# Changing a minibinder against ribonuclease HI

The target is ribonuclease HI from Enterococcaceae, an enzyme that cuts the RNA in RNA–DNA hybrids.

Target sequence: MQNERIVTVVLKIYIDASTKGNPGPSGGGFMIIGEGLYVQKSFPFTQKLTNHQAEFSVLSSLLDYLLEENLVEHTITVHTDSKVVAQAIAKKFTKNSAFDSLVEEILIKFALFPLLFLKWIPESQNKGADHLARQGLAKALKL

Starting binder: MSFLLEQFEDVAELLIDFYQEVQAAMRDPDEPPSPEERADYRAKMYRLIAQLEELGPQLIRAIREEQ

The two are predicted to dock like this:
Amino acid sequence: MQNERIVTVVLKIYIDASTKGNPGPSGGGFMIIGEGLYVQKSFPFTQKLTNHQAEFSVLSSLLDYLLEENLVEHTITVHTDSKVVAQAIAKKFTKNSAFDSLVEEILIKFALFPLLFLKWIPESQNKGADHLARQGLAKALKL
Amino acid sequence: MSFLLEQFEDVAELLIDFYQEVQAAMRDPDEPPSPEERADYRAKMYRLIAQLEELGPQLIRAIREEQ
């Protein structure tokens, strides 16, 4: 019987988005931190998004990355400074119909993770992800 | 040792936070959790507790080796 090496118990993930205008060019970023794992990504979105659309879209992009990299079975805490995103996911519902398909998509992806949690944090505690998101926006502005 | 302590603290904090979320959800008279949601809550609680059970002895061993 192979002992689980217990090298990665918790992944701490931080996400953020940055948009110029509302709606406007947008970028996203995320950090994944765990024992033996340190990932930083920044990326542009090709569509102009509202601030909140970008926040939901970064979360969806993160989940796609985790699925693609087979980082599913970990204990995962995703940190966001967006109350709109945190509340919509916690309630599995949004009153704004503009987000309905994004929320549904995210909930379908969330169901693939046995131990994934979404936690709200103040913006002051999310500066690393903010820097990555601004880099993503810079990439979007050059498109 | 500090990695083991951090992991234990992280899992313990998650368990406490999640338990509070579950209590709030169970008290909602208008939107009570479905049977599927309750099963999911139990599975997550169990898995977090199992992680603490795994980490505890490792932490104790590390403390003894430092003395």

The binder has 67 residues and meets the target with two helices. On the first, Phe3 lies against target Glu35, Gln7 hydrogen-bonds to the backbone of target Val10, and Asp10 touches that valine while pairing with target Lys12. Glu13 and Asp17 form salt bridges with target Lys119, and Leu14 and Phe18 rest on target Phe117. On the second helix, Glu37 pairs with target Lys92, Lys44 and Arg47 lie against target Leu115, and Gln51 hydrogen-bonds to target Thr75.

Every structure and binding effect here comes from computation, with no experiment behind it. Each design is compared with the baseline, the best design so far, and its changes carry forward only if it replaces that baseline. Residues are the binder's unless marked as the target's.

## E6R and E31K

Q: Neither Glu6 in the first helix nor Glu31 in the loop has a steady target contact. Does the E6R, E31K design hold the target more tightly?

A: Seemingly yes: predicted binding improves, making this the baseline. Arg6 forms a salt bridge with target Glu35, and Lys31 hydrogen-bonds to the backbone of target Lys91. Either new contact could account for the gain.

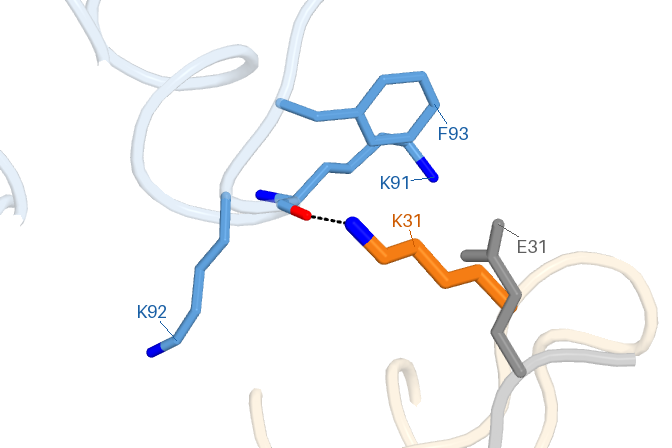
E31K beside target Lys91, Lys92 and Phe93, with the old side chain gray, the new one orange and target residues blue. The close-ups each come from a single predicted structure, whose polar contacts are dashed; the text goes by what most predictions agree on, which may be fewer bonds.

## R6K, D10E and E54Q

Q: Arg6 pairs with target Glu35 and Asp10 with target Lys12, while Glu54 has no partner. Do these changes cost any binding?

A: Yes, predicted binding falls. Arg47 gains contact with target Pro114, but both salt bridges vanish, and Glu10 only grazes target Val10 and Lys12. The charges at 6 and 10 are preserved, so side-chain geometry probably matters.

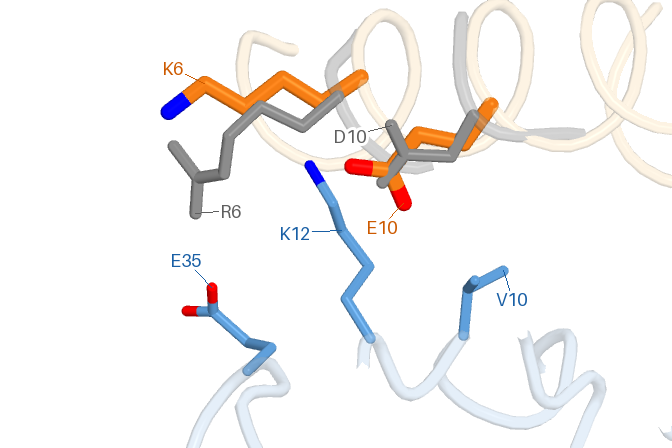
D10E and R6K with target Val10, Lys12 and Glu35.

## V11P, L14Q and K31E

Q: Val11 brushes target Val10, Leu14 rests on target Phe117, and Lys31 bonds to target Lys91's backbone. Do these changes improve complementarity?

A: No, predicted binding is far worse, with no reliable placement of the binder. Proline may disrupt the first helix, glutamine makes a nonpolar contact polar, and Glu31 brings back an acid. Their effects cannot be separated.

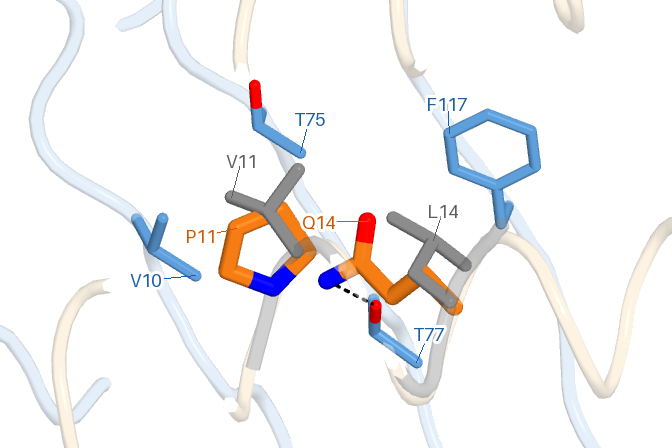
L14Q and V11P with target Val10, Thr75, Thr77 and Phe117.

## F3Y, D10E and K44A

Q: Phe3 contacts target Glu35, Asp10 pairs with target Lys12, and Lys44 lies across target Leu115 and Phe117. What would you expect from these changes?

A: Expect much weaker binding; no dependable complex emerges. Alanine lacks the long carbon chain that covers those nonpolar residues, a plausible cause, although D10E and F3Y may contribute.

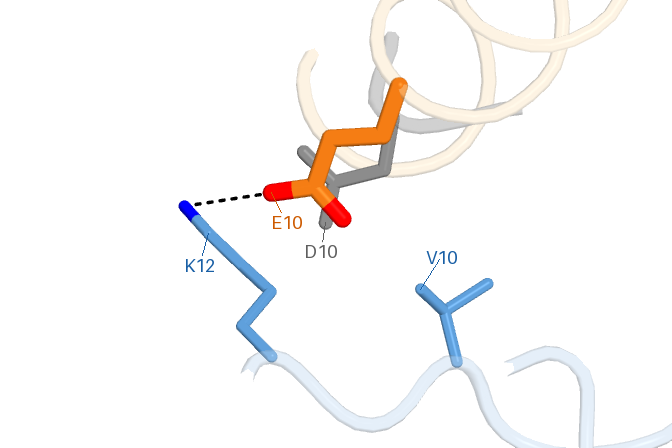
D10E with target Val10 and Lys12.

## K44R and R47Q

Q: Lys44 and Arg47 both touch target Leu115, and Lys44 also covers target Phe117. Does this design grip more tightly?

A: Seemingly not; its predicted grip is similar, and the baseline stays. Both replacements keep those contacts, suggesting that other long side chains can serve. Arg44 adds a hydrogen bond to target Leu116's backbone, while Asp10 packs less against target Lys12.

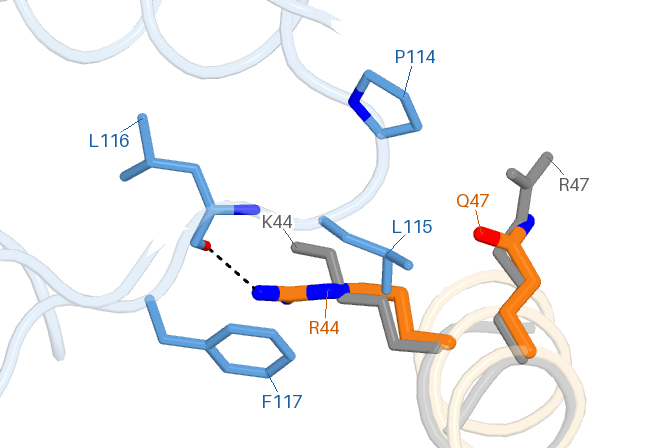
K44R and R47Q with target Pro114, Leu115, Leu116 and Phe117.

## L14V, F18H and E37D

Q: Leu14 and Phe18 sit on target Phe117, and Glu37 now only skims target Lys92. Is there a binding cost to these changes?

A: No, the design gains predicted binding and becomes the baseline. Val14 touches target Thr75 as well as Phe117, His18 keeps a ring against the latter, and Asp37 forms a salt bridge with target Lys92. Gln7 loses packing on target Val10. The smaller side chains may collectively fit better.

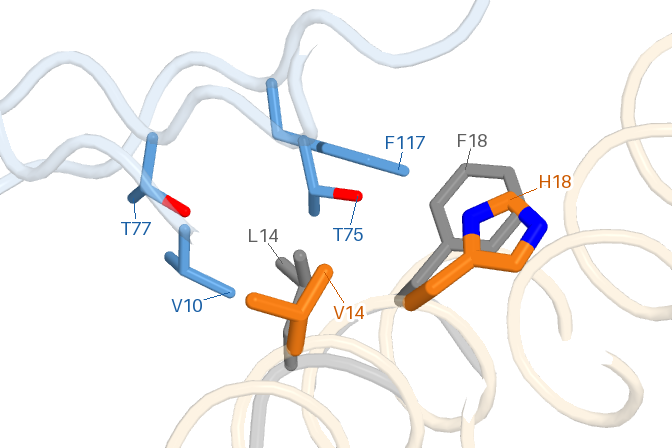
L14V and F18H with target Val10, Thr75, Thr77 and Phe117.

## E13L, H18N and Q51M

Q: Glu13 pairs with target Lys119, His18 touches target Phe117, and Gln51 bonds to target Thr75. Do these changes improve the fit?

A: No, computed binding worsens. Leu13 loses the salt bridge, Met51 trades the hydrogen bond for glancing contacts, and Asn18 still touches target Phe117, though without a ring. Giving up polar contacts for little new packing likely hurts.

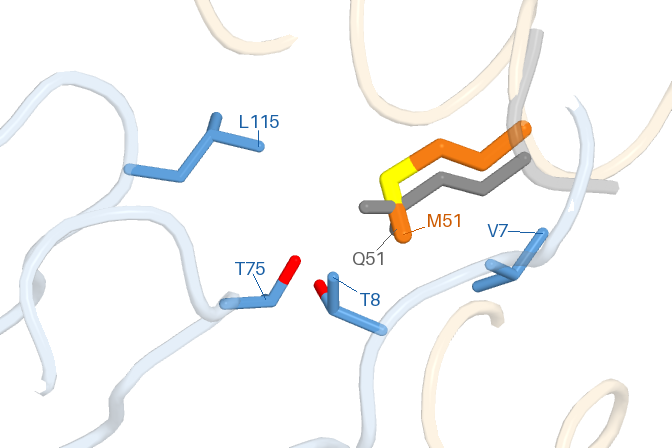
Q51M with target Val7, Thr8, Thr75 and Leu115.

## R6N and L48I

Q: Arg6 pairs with target Glu35, and Leu48 on the second helix contacts target Leu115 and Phe117. What should these changes do?

A: Expect weaker binding, probably. Short, neutral Asn6 has no steady partner, and Ile48 keeps target Phe117 but loses Leu115. Isoleucine branches nearer the backbone, which may spoil its reach. Either loss could matter.

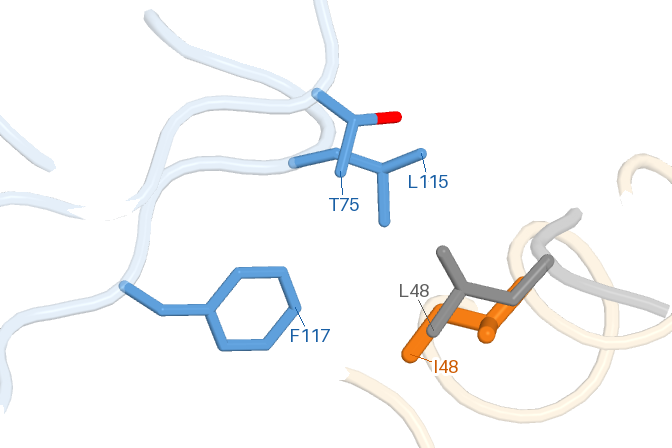
L48I with target Thr75, Leu115 and Phe117.

## Q7S and Q51L

Q: Gln7 now only brushes target Thr8, Val9, Val10 and Glu35, while Gln51 bonds to target Thr75. Does this design hold on more tightly?

A: Seemingly yes; stronger predicted binding makes it the baseline. Ser7 makes little contact, Leu51 settles against target Thr8, and Arg47 gains target Pro114. This extra packing may outweigh the lost hydrogen bond.

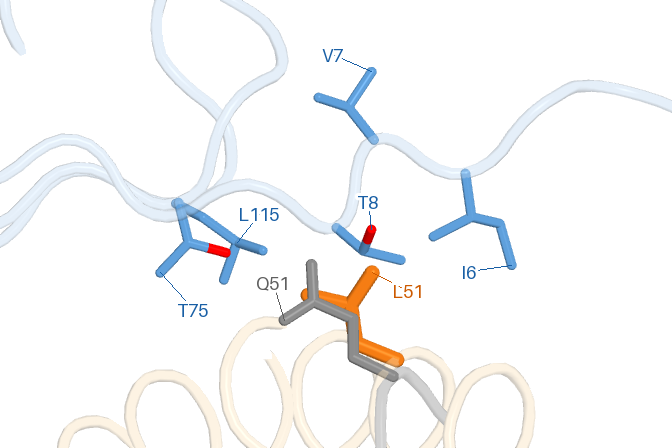
Q51L with target Ile6, Val7, Thr8, Thr75 and Leu115.

## K31H, R47F and L55M

Q: Lys31 engages target Lys91 and Phe93, Arg47 covers target Pro114 and Leu115, and Leu55 touches target Thr8. Do these changes cost anything?

A: Yes, much predicted binding is lost. His31 gives up the backbone hydrogen bond, Phe47 loses target Pro114, and Met55 hardly reaches target Thr8. Leu48 also leaves target Leu115. These losses probably add up.

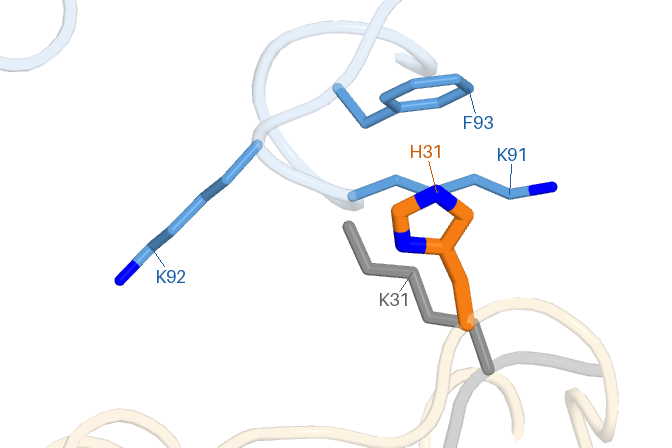
K31H with target Lys91, Lys92 and Phe93.

## M45F and L52R

Q: Met45 and Leu52, in the second helix, make no steady target contact. Does changing them improve complementarity?

A: No, predicted binding is far worse, and the binder's position becomes uncertain. Target contacts do not explain this. A bulky ring or a new charge may disturb packing between the binder's own helices.

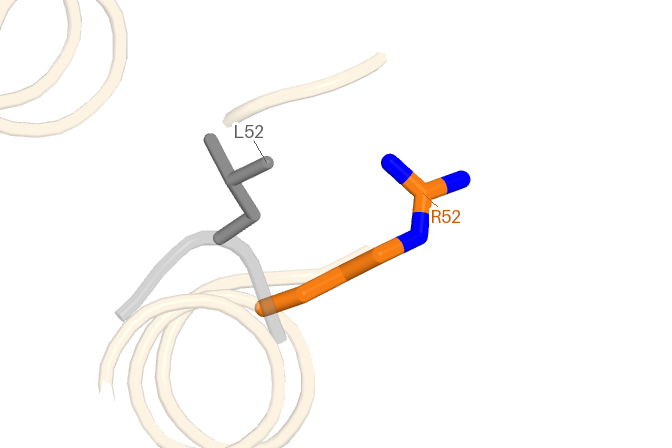
L52R, with the variant laid onto the earlier design's pose and no target residue close enough to draw.

## D17W and R47I

Q: Asp17 pairs with target Lys119, and Arg47 lies against target Pro114 and Leu115. What would you expect from these changes?

A: Expect weaker binding, most likely. Trp17 spreads over target Phe117, Leu118 and Lys119 but cannot form the salt bridge, and Ile47 loses target Pro114. The added nonpolar surface apparently fails to compensate.

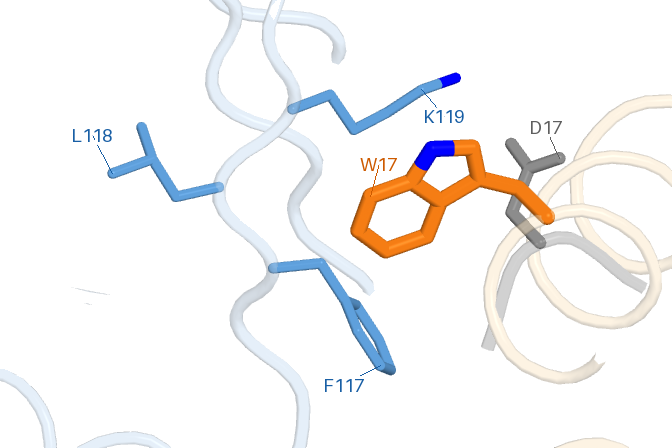
D17W with target Phe117, Leu118 and Lys119.

## S7Q, D10L and Q58R

Q: Ser7 grazes target Thr8, Asp10 touches target Val10 and pairs with target Lys12, and Gln58 has no partner. Does this design grip more tightly?

A: Seemingly yes; predicted binding rises, and it becomes the baseline. The restored Gln7 hydrogen-bonds to target Val10's backbone, Leu10 rests against that valine, and Arg58 brushes target Glu4 and Thr8. Arg47 gains a bond to target Pro114's backbone, though Leu51 leaves target Thr8. Backbone bonds and nonpolar packing together may more than repay the lost salt bridge.

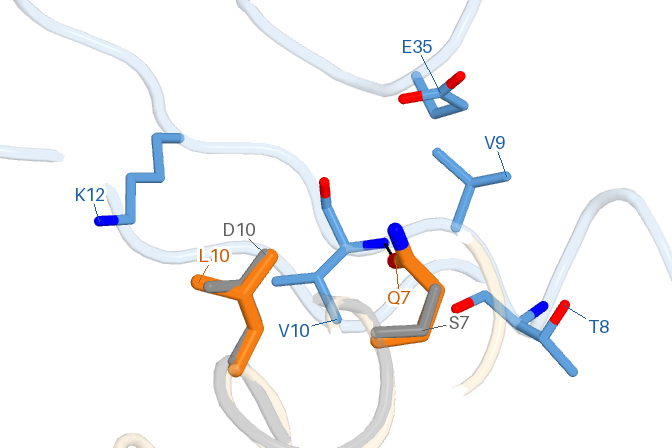
D10L and S7Q with target Thr8, Val9, Val10, Lys12 and Glu35.

## L15I, D30E and E53N

Q: Leu15, Asp30 and Glu53 all lack steady target contacts. Does changing them cost any binding?

A: No cost; predicted binding holds, and the baseline stays. Glu30 just reaches target Lys95 from the loop, while the others remain uninvolved, so the interface probably changes little.

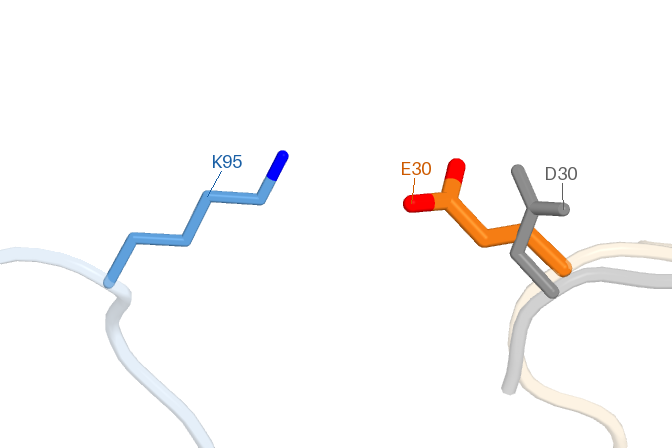
D30E with target Lys95.

## F3L, D37P and L51K

Q: Phe3 contacts target Val9 and Glu35, Asp37 pairs with target Lys92, and Leu51 skims target Thr75 and Leu115. Do these changes improve the fit?

A: No, computed binding drops sharply. Leu3 loses target Val9, and Pro37 loses the salt bridge. Lys51 bonds to target Glu73's backbone and touches target Leu115, apparently too little to offset those losses.

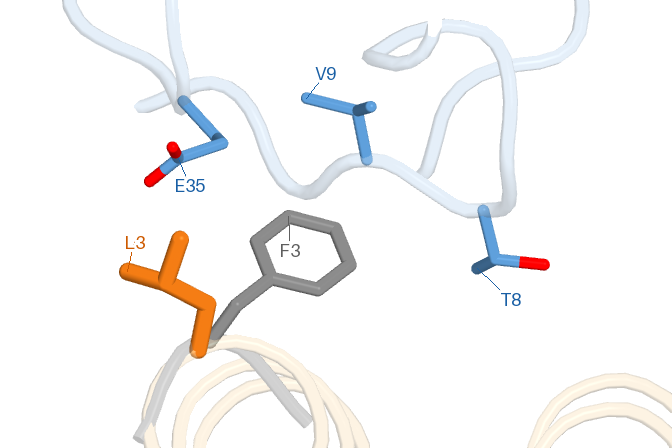
F3L with target Thr8, Val9 and Glu35.

## D30E and E36A

Q: Asp30 in the loop and Glu36 in the second helix have no steady target partners. What should these changes do?

A: Expect roughly unchanged binding, so the baseline stays. Neither replacement engages the target, and Phe3's new contact with target Arg5 brings no evident benefit.

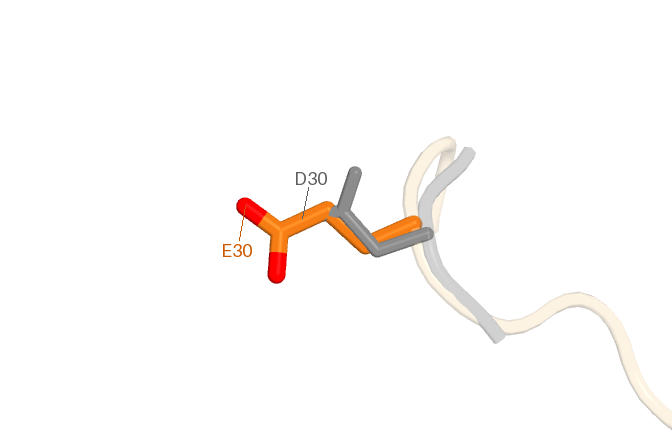
D30E, with no target residue close enough to draw.

## D30E, Y41A and L52R

Q: Asp30, Tyr41 and Leu52 make no steady target contact. Does this design hold on more tightly?

A: Seemingly not; its predicted grip loosens greatly, leaving no trustworthy pose. D30E is tolerated elsewhere, so suspicion falls on Y41A and L52R, which may undermine the binder's fold. Both designs containing L52R fare badly, but neither isolates it.

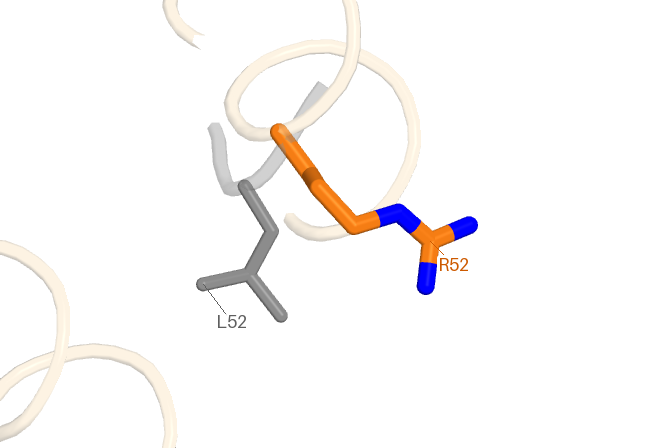
L52R in the variant overlaid on the earlier design's pose, with no target residue near enough to show.

## L10V and D37S

Q: Leu10 rests on target Val10, and Asp37 pairs with target Lys92. Is binding lost with these changes?

A: Yes, the predicted loss is large. The binder's Val10 keeps its contact, but Phe3 loses target Val9, and neutral Ser37 only grazes target Lys92. As with D37P, the missing salt bridge is a plausible cause, though the shorter valine may contribute.

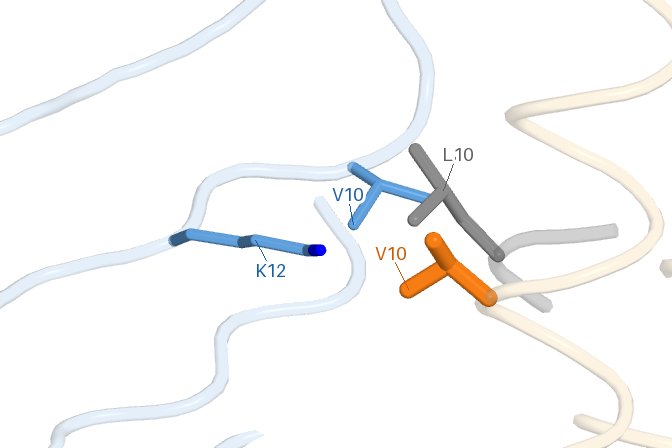
L10V with target Val10 and Lys12.

## E36A and A39E

Q: Glu36 and Ala39, early in the second helix, have no steady target contacts. Do these changes improve complementarity?

A: No, predicted binding is about the same, and the baseline stays. Neither new side chain finds a partner, which probably explains the indifference.

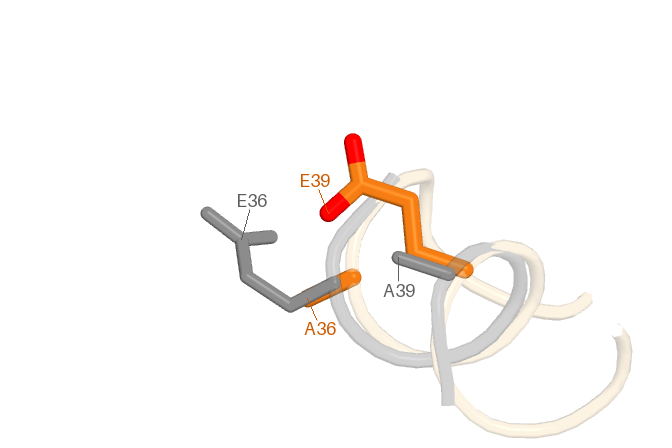
E36A and A39E, with no target residue close enough to draw.

## What the target wants

The best design is the one produced by S7Q, D10L and Q58R. It carries E6R, D10L, L14V, F18H, E31K, E37D, Q51L and Q58R relative to the start. Its predicted binding is far stronger, and its interface is modelled with confidence.

Final binder: MSFLLRQFELVAEVLIDHYQEVQAAMRDPDKPPSPEDRADYRAKMYRLIALLEELGPRLIRAIREEQ

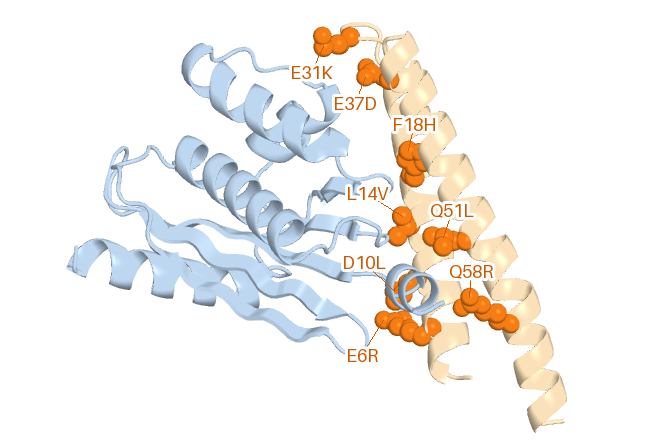
The whole final complex, with the target pale blue, the binder pale orange and side chains that differ from the start as orange spheres.

The predictions favor covering target Leu115 and Phe117, using a compact nonpolar residue at binder position 14, a ring at 18, leucine at 48 and long side chains at 44 and 47. Arg47 also bonds to target Pro114's backbone. Along target residues 8 to 10, they favor Phe3, Leu10 and Leu55 for packing and Gln7 for a backbone hydrogen bond.

Around this patch, they favor acids facing the target's lysines: Asp17 with Lys119, Asp28 with Lys91 and Asp37 with Lys92. The binder's Lys31 adds packing against target Lys91 and Phe93. Arg6 is less certain, since it ends up near the like charge of target Lys12, without its earlier salt bridge.

Since changes come in groups, each preference is an inference. The predictions argue against removing the acid at 17 or 37, shortening 44 to alanine, putting proline in the helices, or disturbing Tyr41, Met45 and Leu52, which may support the fold. Positions 30, 36 and 39 appear tolerant but offer little.